# Shaping a minibinder for 8-oxo-dGTP diphosphatase

The target is 8-oxo-dGTP diphosphatase from Gammaproteobacteria.

Target sequence: MKTIHAVAGILMRNSRLLVAERPKGKPYSGFWEFPGGKIEQNESGESALKRELQEELGIEVMAASHLFDHTYSYPDKIVHLEIWLVAEFSGEPKSLENQAIQWLTREEILSLPLLEGNWPVMDKLVSIF

Starting binder: SEVEELEEQIVRLEKKKEKVEEKKKQGKMPPQVAENKIFFLQLLIDYVKKKLKEQKKKEKEQQ

Folding the sequences together gives this model.
Amino acid sequence: MKTIHAVAGILMRNSRLLVAERPKGKPYSGFWEFPGGKIEQNESGESALKRELQEELGIEVMAASHLFDHTYSYPDKIVHLEIWLVAEFSGEPKSLENQAIQWLTREEILSLPLLEGNWPVMDKLVSIF
Amino acid sequence: SEVEELEEQIVRLEKKKEKVEEKKKQGKMPPQVAENKIFFLQLLIDYVKKKLKEQKKKEKEQQ
Repeated sequence: MKTIHAVAGILMRNSRLLVAERPKGKPYSGFWEFPGGKIEQNESGESALKRELQEELGIEVMAASHLFDHTYSYPDKIVHLEIWLVAEFSGEPKSLENQAIQWLTREEILSLPLLEGNWPVMDKLVSIF
Repeated sequence: SEVEELEEQIVRLEKKKEKVEEKKKQGKMPPQVAENKIFFLQLLIDYVKKKLKEQKKKEKEQQ
């Protein structure tokens, strides 16, 4: 049983939310999710968030807050996902790892085929706010 | 019922959004921070409304 620890960031600007496409070679390639990635050995979630967002998007995270954790159980793995709110960042997000990124309005977010796992995250967000 | 629970969630979120709007109007919160919170709360409201519509359709089809 493989266990993966990961982070995801919620980035908002100008009444839009930033989403990224799943990388090629991963399950559900072509579906959209919050940007982020795996936490490495001896790395905190905050450090992983800052590193991943710099690598993928070219931005510097200036302030971020941990919101909650969510656990996905799959037949071959367990994923522990930390959900972070990125309150402040500098730079303009750009696709640096061949993933598509988009700033989406509320209507666009709700109409796109997000990863099936994103809906439990949305339910959790509803419950804590 | 599930419909009632979803309706209560909407009311709660709407009230939270109203409080943020009031704080913004009173100058008790930076405008950019308030706008992000209002955006996020409205996204959650729209999500729950979508679930509510789907739940009402499901219950109507079971009649």

All structures and binding outcomes here are computed predictions, not measurements.

## The second helix and its neighbours

Trial 1. The reference, meaning the best design so far, is initially the starting binder. Its Asp46 forms a salt bridge with target Arg106, and its Lys51 another with target Asp123. Does p.Asp46Asn + p.Lys51Glu disrupt association with the target?

Prediction: Yes, association is severely disrupted. No reliable pose emerges. Neutralizing one charge and reversing the other probably costs both bridges, and may add repulsion from target Asp123.

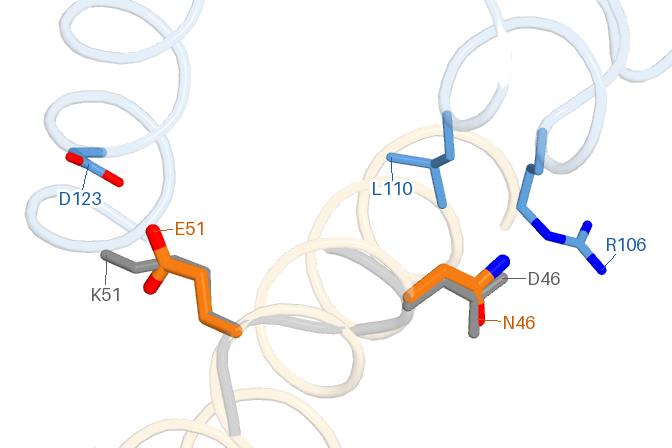
Binder p.Lys51Glu + p.Asp46Asn, overlaid on the reference pose near target Arg106 and Asp123, with old side chains gray, new ones orange and target residues blue. Only one of the repeated predictions is pictured each time, with dashes for its possible hydrogen bonds; some don't hold up in repeat predictions, and the text doesn't count them.

Trial 2. Binder Leu13 and Leu41 touch target Phe129, Val48 touches target Val126, and Phe40 lies against target Ile10, Met12, Leu125 and Phe129. Does p.Leu13Met + p.Phe40Ile + p.Leu41Phe + p.Val48Asp leave binding unchanged?

Prediction: No, binding drops sharply. The binder cannot be placed with confidence. Losing the ring at 40 and putting a charge against a hydrophobic valine are both plausible causes.

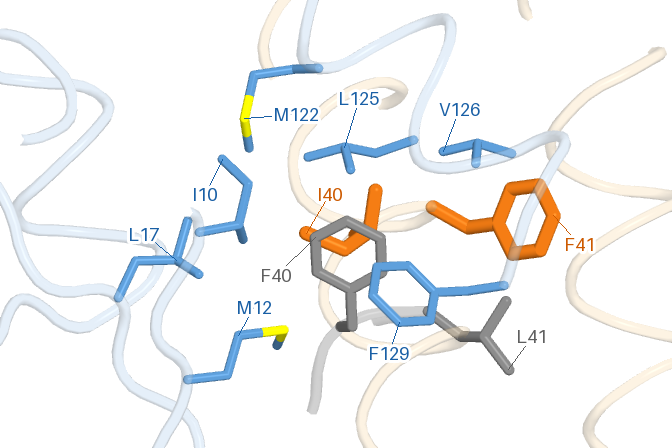
Binder p.Phe40Ile + p.Leu41Phe near target Ile10, Met12, Leu125 and Phe129.

Trial 3. Binder Asn36 touches target Met12, while Phe39 spans target Met12, Ser15, Arg16, Leu17 and Arg106. Would p.Asn36Asp + p.Phe39Met bind better or worse than the reference?

Prediction: Better, and this becomes the reference. Asp36 adds contact with target Arg13 and a hydrogen bond to the target's Ser15 backbone. Met39 gives up target Leu17, which binder Phe40 now reaches. The carboxylate may suit the loop's backbone, and flexible methionine may make room for Phe40, but their contributions cannot be separated.

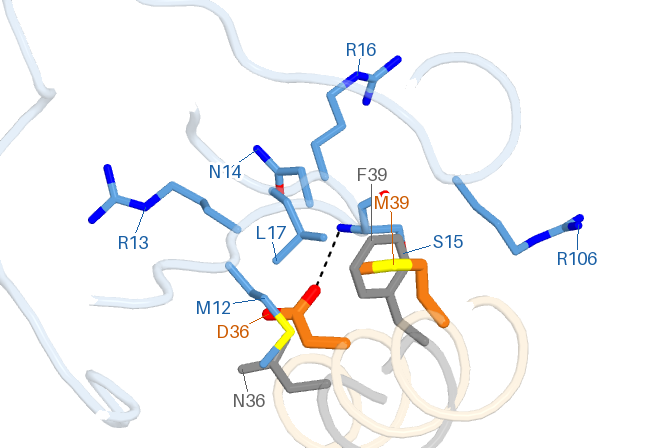
Binder p.Phe39Met + p.Asn36Asp near target Met12, Arg13, Ser15 and Leu17.

## Around the end of the target chain

Trial 4. Binder Lys16 rests on target Phe129 and hydrogen-bonds to its backbone, while Glu35 only grazes target Ser15. Before we order p.Lys16Met + p.Glu35Ile, does it hurt binding?

Prediction: Yes, binding suffers badly. No dependable complex forms in the model. Methionine has much of lysine's reach but lacks its amino group, so the missing hydrogen bond is a suspect.

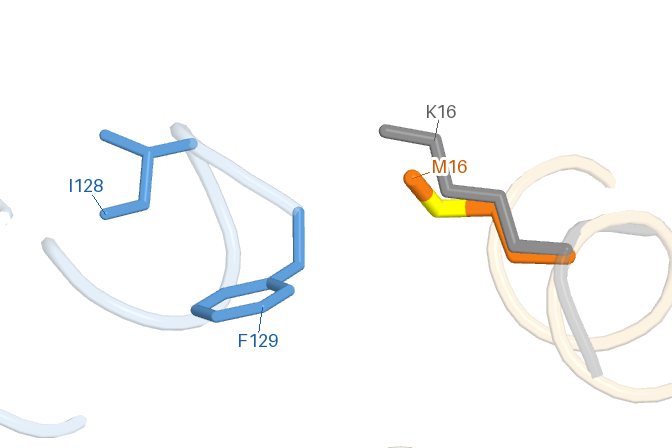
Binder p.Lys16Met, overlaid on the reference pose beside target Ile128 and Phe129.

Trial 5. Binder Lys16, with its packing and hydrogen bond at target Phe129, now changes alone. Put plainly, does p.Lys16Leu help or harm binding?

Prediction: It harms binding greatly. This one replacement leaves the pose uncertain. Phe129 ends the target chain shown, so a long, positive side chain may suit its terminal carboxylate in a way that hydrophobic packing cannot.

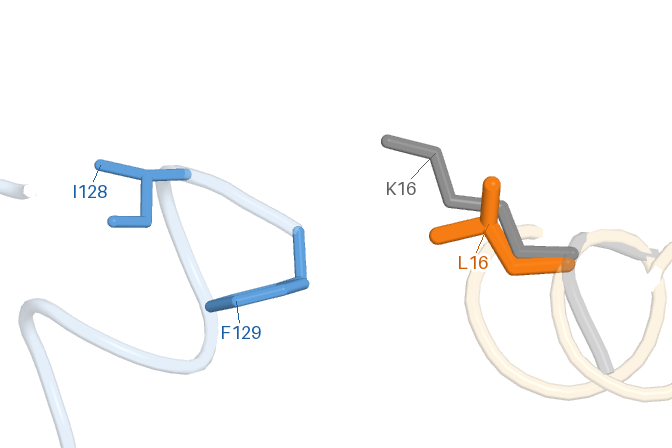
Binder p.Lys16Leu, overlaid on the reference pose beside target Ile128 and Phe129.

## Across the central face

Trial 6. Binder Lys16 holds target Phe129, and Met39 touches target Met12, Ser15, Arg16 and Arg106. Binder Tyr47 covers target Met122, Asp123 and Val126, hydrogen-bonding to Asp123, while Lys50 brushes target Leu110 and Glu116. Is p.Lys16Leu + p.Met39Lys + p.Tyr47Val + p.Lys50Met favourable or unfavourable for binding?

Prediction: Strongly unfavourable. No credible pose appears. Leu16 alone does comparable damage, so we learn little about the other replacements.

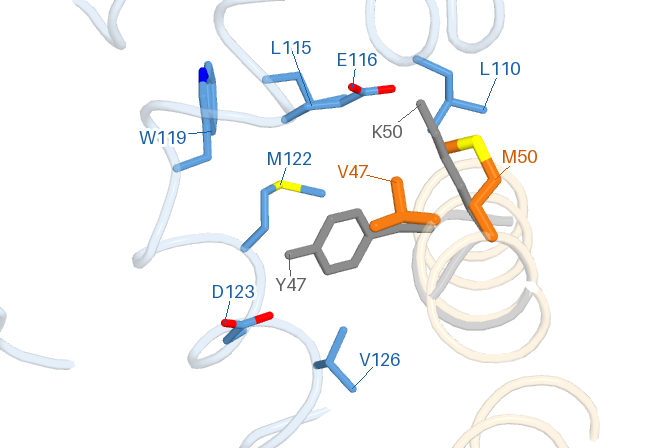
Binder p.Tyr47Val + p.Lys50Met, overlaid on the reference pose near target Leu110, Met122, Asp123 and Val126.

Trial 7. Binder Leu43 nestles among target Arg106, Ile109, Leu110 and Met122. Does p.Leu43Ile disrupt association?

Prediction: Yes, association is weakened. Ile43 retains only target Arg106. Binder Met39 also loses target Arg106, and Phe40 loses target Leu17. Isoleucine branches closer to the backbone than leucine, so this hydrophobic hollow seems to select for shape as well as greasiness.

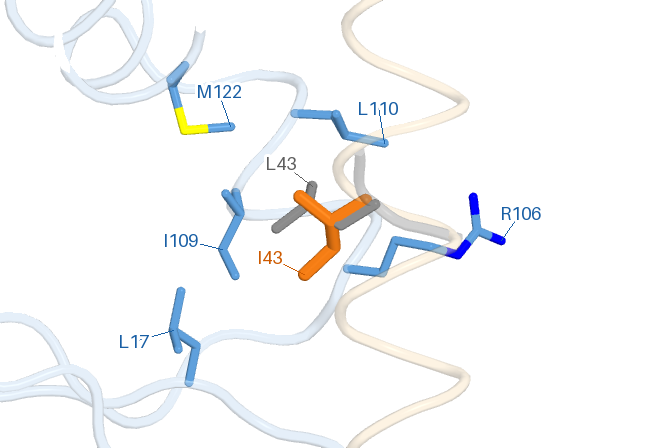
Binder p.Leu43Ile among target Arg106, Ile109, Leu110 and Met122.

Trial 8. Binder Asp36 and Met39 meet the target stretch from Met12 to Arg16, Met39 and Gln42 touch target Arg106, and Tyr47 bonds to target Asp123. Does p.Asp36Gln + p.Met39Gly + p.Gln42Trp + p.Tyr47Ile leave binding unchanged?

Prediction: No, binding falls steeply. The model finds no convincing placement. Glycine removes packing and can loosen a helix, and isoleucine lacks tyrosine's ring and hydroxyl, but any of the replacements could contribute.

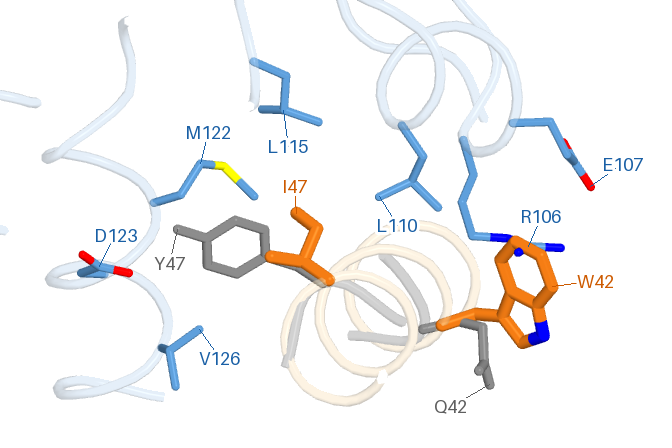
Binder p.Tyr47Ile + p.Gln42Trp, overlaid on the reference pose near target Arg106, Met122, Asp123 and Val126.

Trial 9. Binder Lys16 and Leu41 contact target Phe129, Asp36 bonds to the backbone of target Ser15, and Gln42 touches target Arg106. Would p.Lys16His + p.Asp36Asn + p.Leu41Gln + p.Gln42Leu bind better or worse than the reference?

Prediction: Much worse. The binder shifts, leaving His16, Gln41 and Leu42 without lasting contacts and Asn36 just grazing target Val126. Binder Arg12 and Leu13 lose target Phe129, and Met39 loses target Arg106. A weakened hold on the target's chain end may let the binder slide.

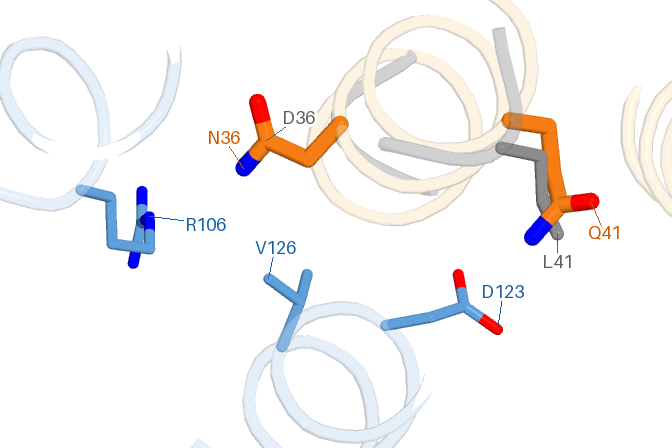
Binder p.Asp36Asn + p.Leu41Gln, with the old binder overlaid on the new pose, and target Arg106, Asp123 and Val126.

Trial 10. Binder Phe40 sits against target Ile10, Met12, Leu17, Leu125 and Phe129, and Leu44 against target Leu125, Val126 and Phe129. If we order p.Phe40Trp + p.Leu44Val, should we expect binding to suffer?

Prediction: Yes, severely. The pose becomes unreliable. Both side chains remain hydrophobic, but tryptophan may crowd its site while valine falls short of its partners.

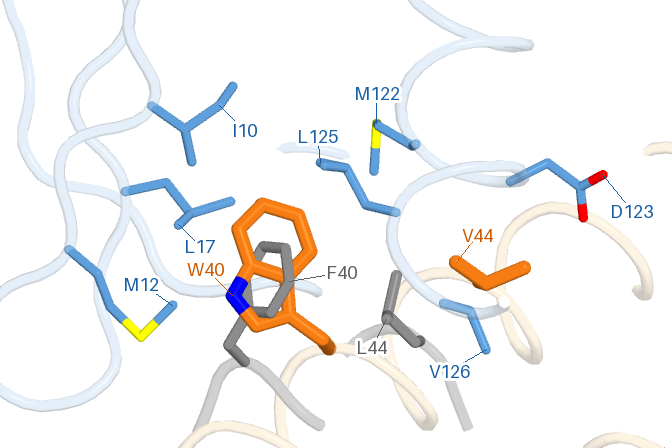
Binder p.Phe40Trp + p.Leu44Val near target Ile10, Met12, Leu17, Leu125 and Val126.

Trial 11. Binder Leu41 and Leu44 touch target Phe129, Leu43 fills the hollow by target Ile109, and Asp46 pairs with target Arg106 and touches Leu110. Does p.Leu41Phe + p.Leu43Lys + p.Leu44Gly + p.Asp46Glu help or harm binding?

Prediction: It does great harm. No trustworthy pose remains. Lysine brings a charge into hydrophobic surroundings near target Arg106, and glycine strips away a central side chain. Either could be enough.

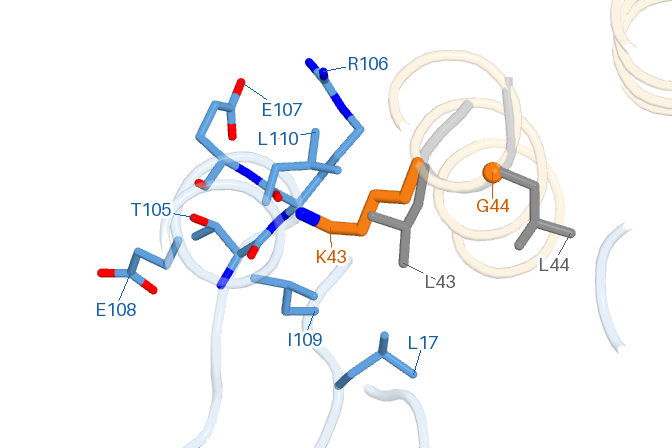
Binder p.Leu43Lys + p.Leu44Gly, overlaid on the reference pose near target Arg106, Ile109 and Leu110.

## The side facing target Trp119

Trial 12. Binder Glu54 has no persistent contact with the target. Is p.Glu54Met favourable or unfavourable for binding?

Prediction: Favourable, and the reference now carries it. Met54 lies against target Trp119, although binder Leu43 loses target Met122. A flexible, nonpolar side chain probably suits the indole ring better than a carboxylate does, extending the interface along the helix.

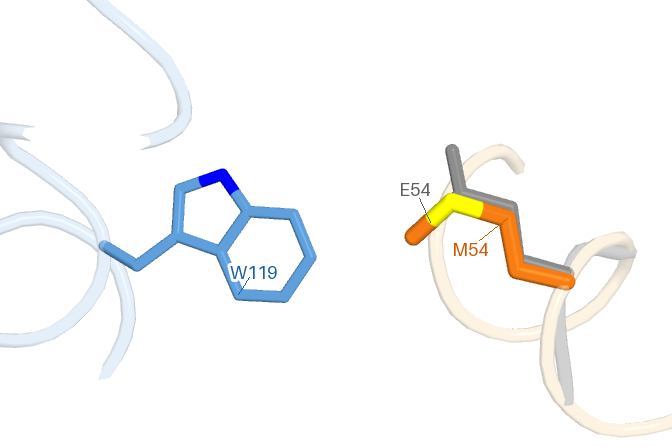
Binder p.Glu54Met beside target Trp119.

Trial 13. Binder Gln26 makes no steady contact, Val48 touches target Val126, Lys50 skims target Leu110, and Lys51 pairs with target Asp123. Does p.Gln26Ser + p.Val48Ala + p.Lys50Met + p.Lys51Arg disrupt association?

Prediction: No, association is promoted, and all four replacements enter the reference. Arg51 keeps the salt bridge and also rests on target Trp119, as arginine's flat, charged tip often does on aromatic rings. Ala48 still touches target Val126, and binder Arg12 gains a hydrogen bond to the backbone of target Ser127. Ser26 and Met50 make no lasting contacts. Arg51 offers a plausible explanation, though it is not tested alone.

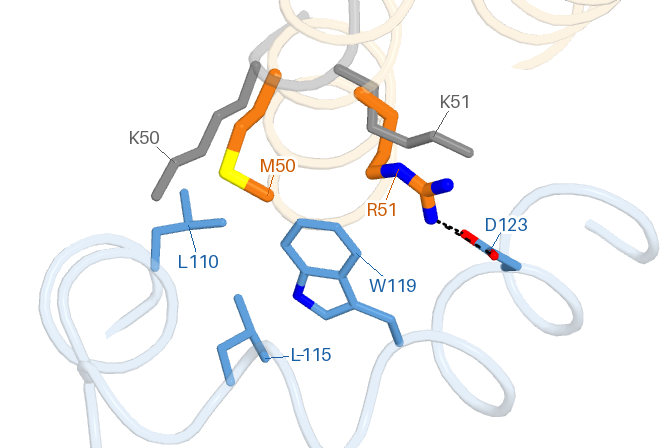
Binder p.Lys51Arg + p.Lys50Met near target Leu110, Trp119 and Asp123.

Trial 14. Binder Asp46 pairs with target Arg106 and touches Leu110. Binder Tyr47 covers target Trp119, Met122, Asp123 and Val126, hydrogen-bonding to Asp123 and the Trp119 backbone. Does p.Asp46Ser + p.Tyr47Ser leave binding unchanged?

Prediction: No, binding declines drastically. The model cannot settle on a pose. Serine seems too small to stand in for either the salt bridge or the broad ring, despite offering a hydroxyl.

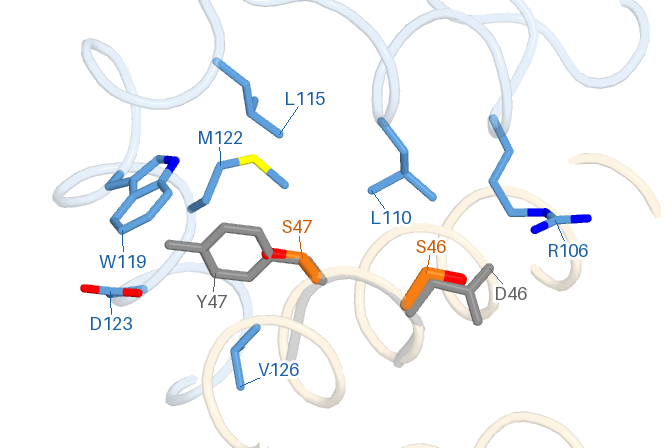
Binder p.Tyr47Ser + p.Asp46Ser, overlaid on the reference pose near target Arg106, Trp119 and Asp123.

## The hydrophobic patch and bordering loop

Trial 15. Binder Val11 has no stable target contact, Asp36 bonds to the backbone of target Asn14 and Ser15, Met39 touches target Met12, Ser15 and Arg16, and Tyr47 spans target Trp119 to Val126. Would p.Val11Ala + p.Asp36Thr + p.Met39Lys + p.Tyr47Val bind better or worse than the reference?

Prediction: Far worse. No firm placement results. Valine cannot reproduce tyrosine's hydrogen bonds, and Lys39 may be repelled by target Arg16, although neither effect is isolated.

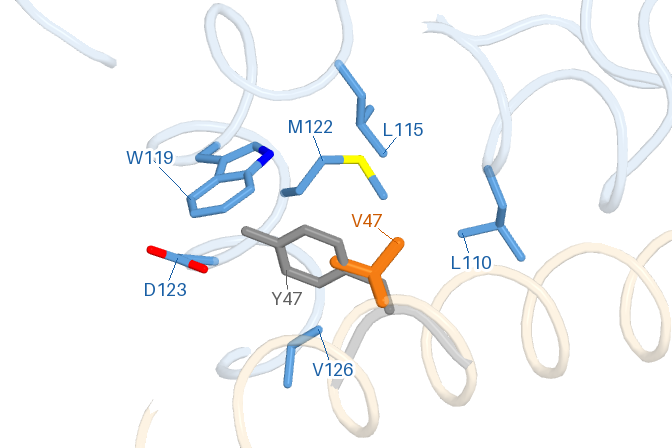
Binder p.Tyr47Val, overlaid on the reference pose near target Trp119, Met122, Asp123 and Val126.

Trial 16. Binder Glu35 brushes target Ser15, and Leu43 contacts target Arg106, Ile109 and Leu110. Before p.Glu35Asp + p.Leu43Glu goes on the order sheet, does it hurt binding?

Prediction: Yes, very much. There is no well-defined pose. Target Arg106 might seem to invite an acid, but the cost of burying one against Ile109 and Leu110 probably outweighs that attraction.

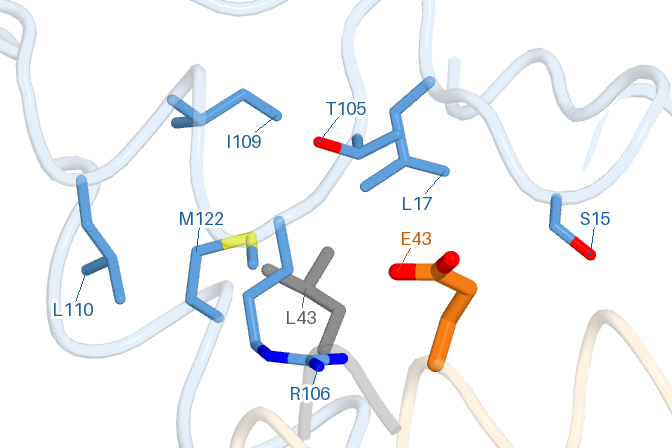
Binder p.Leu43Glu, overlaid on the reference pose near target Arg106, Ile109 and Leu110.

Trial 17. Binder Arg12 hydrogen-bonds to the backbone of target Val126, Ser127 and Phe129, while Leu43 meets target Arg106, Ile109 and Leu110. Does p.Arg12Met + p.Leu43Phe help or harm binding?

Prediction: It harms binding considerably. Phe43 adds target Leu17 and Met122, and binder Met39 also reaches Leu17. However, Met12 of the binder has no steady contact, and Tyr47 loses its bond to the target's Trp119 backbone. The added packing may fail to repay the lost hydrogen bonds, or the larger ring may itself unsettle the fit.

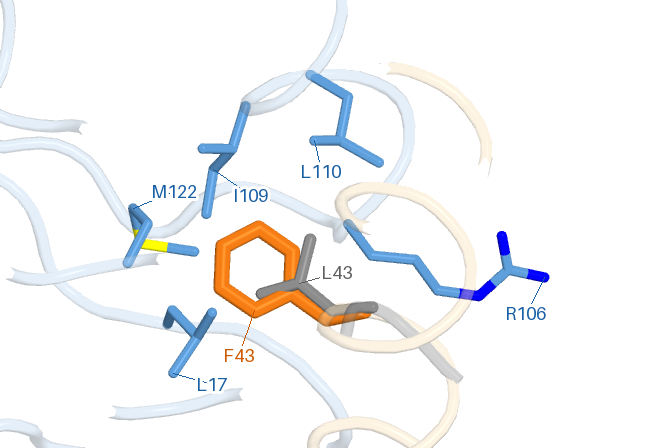
Binder p.Leu43Phe among target Leu17, Arg106, Ile109, Leu110 and Met122.

Trial 18. Binder Leu13 rests on target Phe129, which Leu41 only grazes. Binder Glu35 skims target Ser15, and Ala48 touches target Val126. Is p.Leu13Ile + p.Glu35Tyr + p.Leu41Phe + p.Ala48Val favourable or unfavourable for binding?

Prediction: Unfavourable. Ile13 moves to target Val126, which Val48 also touches, and Tyr35 still just skims target Ser15. Binder Phe41 and Arg12 now lie against target Phe129, but Arg12 loses its bond to target Ser127, and Phe40 loses target Leu17 and Leu125. Added bulk at the edge may ease Phe40 out of its site.

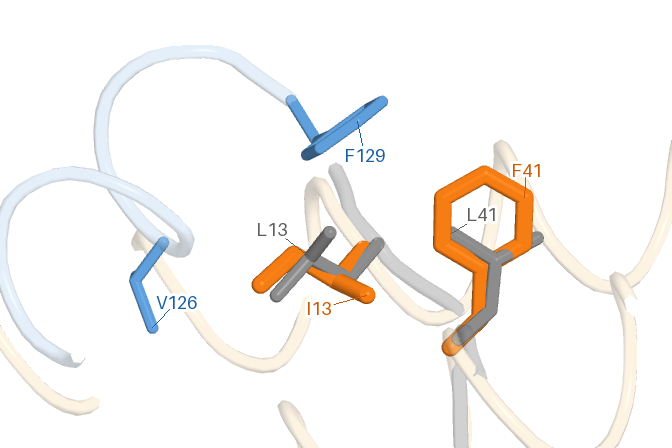
Binder p.Leu13Ile + p.Leu41Phe beside target Val126 and Phe129.

Trial 19. Binder Leu13 contacts target Phe129, while Asp36 touches target Met12 and Arg13 and bonds to the backbone of Asn14 and Ser15. Does p.Leu13Met + p.Asp36Gln disrupt association?

Prediction: Yes, association is heavily disrupted. The binder has no assured position. Longer, neutral glutamine may fit the loop poorly, though Met13 of the binder could share the blame.

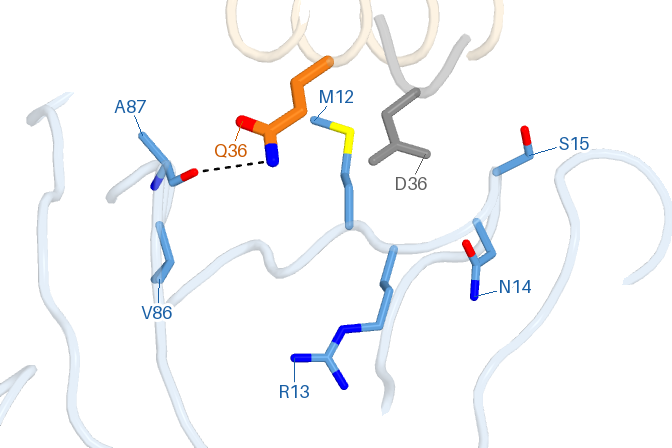
Binder p.Asp36Gln near target Met12, Arg13, Asn14 and Ser15.

## What the target asks of a binder

The best design is the reference from trial 13, which has a confidently modelled interface and is predicted to bind far better than the starting binder. It carries p.Gln26Ser + p.Asn36Asp + p.Phe39Met + p.Val48Ala + p.Lys50Met + p.Lys51Arg + p.Glu54Met.

Final binder: SEVEELEEQIVRLEKKKEKVEEKKKSGKMPPQVAEDKIMFLQLLIDYAKMRLKMQKKKEKEQQ

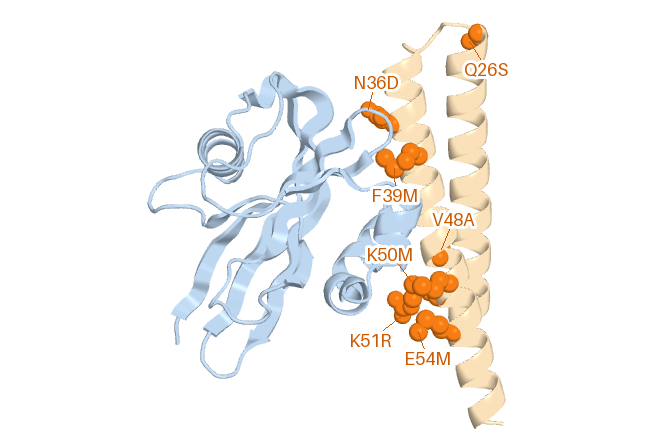
The final complex, with the target pale blue, the binder pale orange and side chains that differ from the start as orange spheres.

The predictions favor a closely fitted hydrophobic centre on the binder's second helix: Phe40 against target Ile10, Met12, Leu17, Leu125 and Phe129, Leu43 beside target Ile109 and Leu110, and Leu44 over target Leu125 and Val126. Binder Tyr47 supplies both a ring and hydrogen bonds near target Trp119 and Asp123.

Around that centre, they favor long, positive binder side chains, Arg12 and Lys16, at the target's chain end. They also favor binder Asp36 with Met39 at the loop around target Ser15, an acid at 46 facing target Arg106, and Arg51 facing target Asp123. Nonpolar Met54 adds packing on target Trp119.

The clearest things to avoid, each predicted to weaken binding on its own, are leucine at binder position 16 and isoleucine at 43. Combined replacements also argue, less directly, against charges at 43 or 48, resizing 40 or 44, shrinking 47, and giving up polar anchors for extra hydrophobic contact.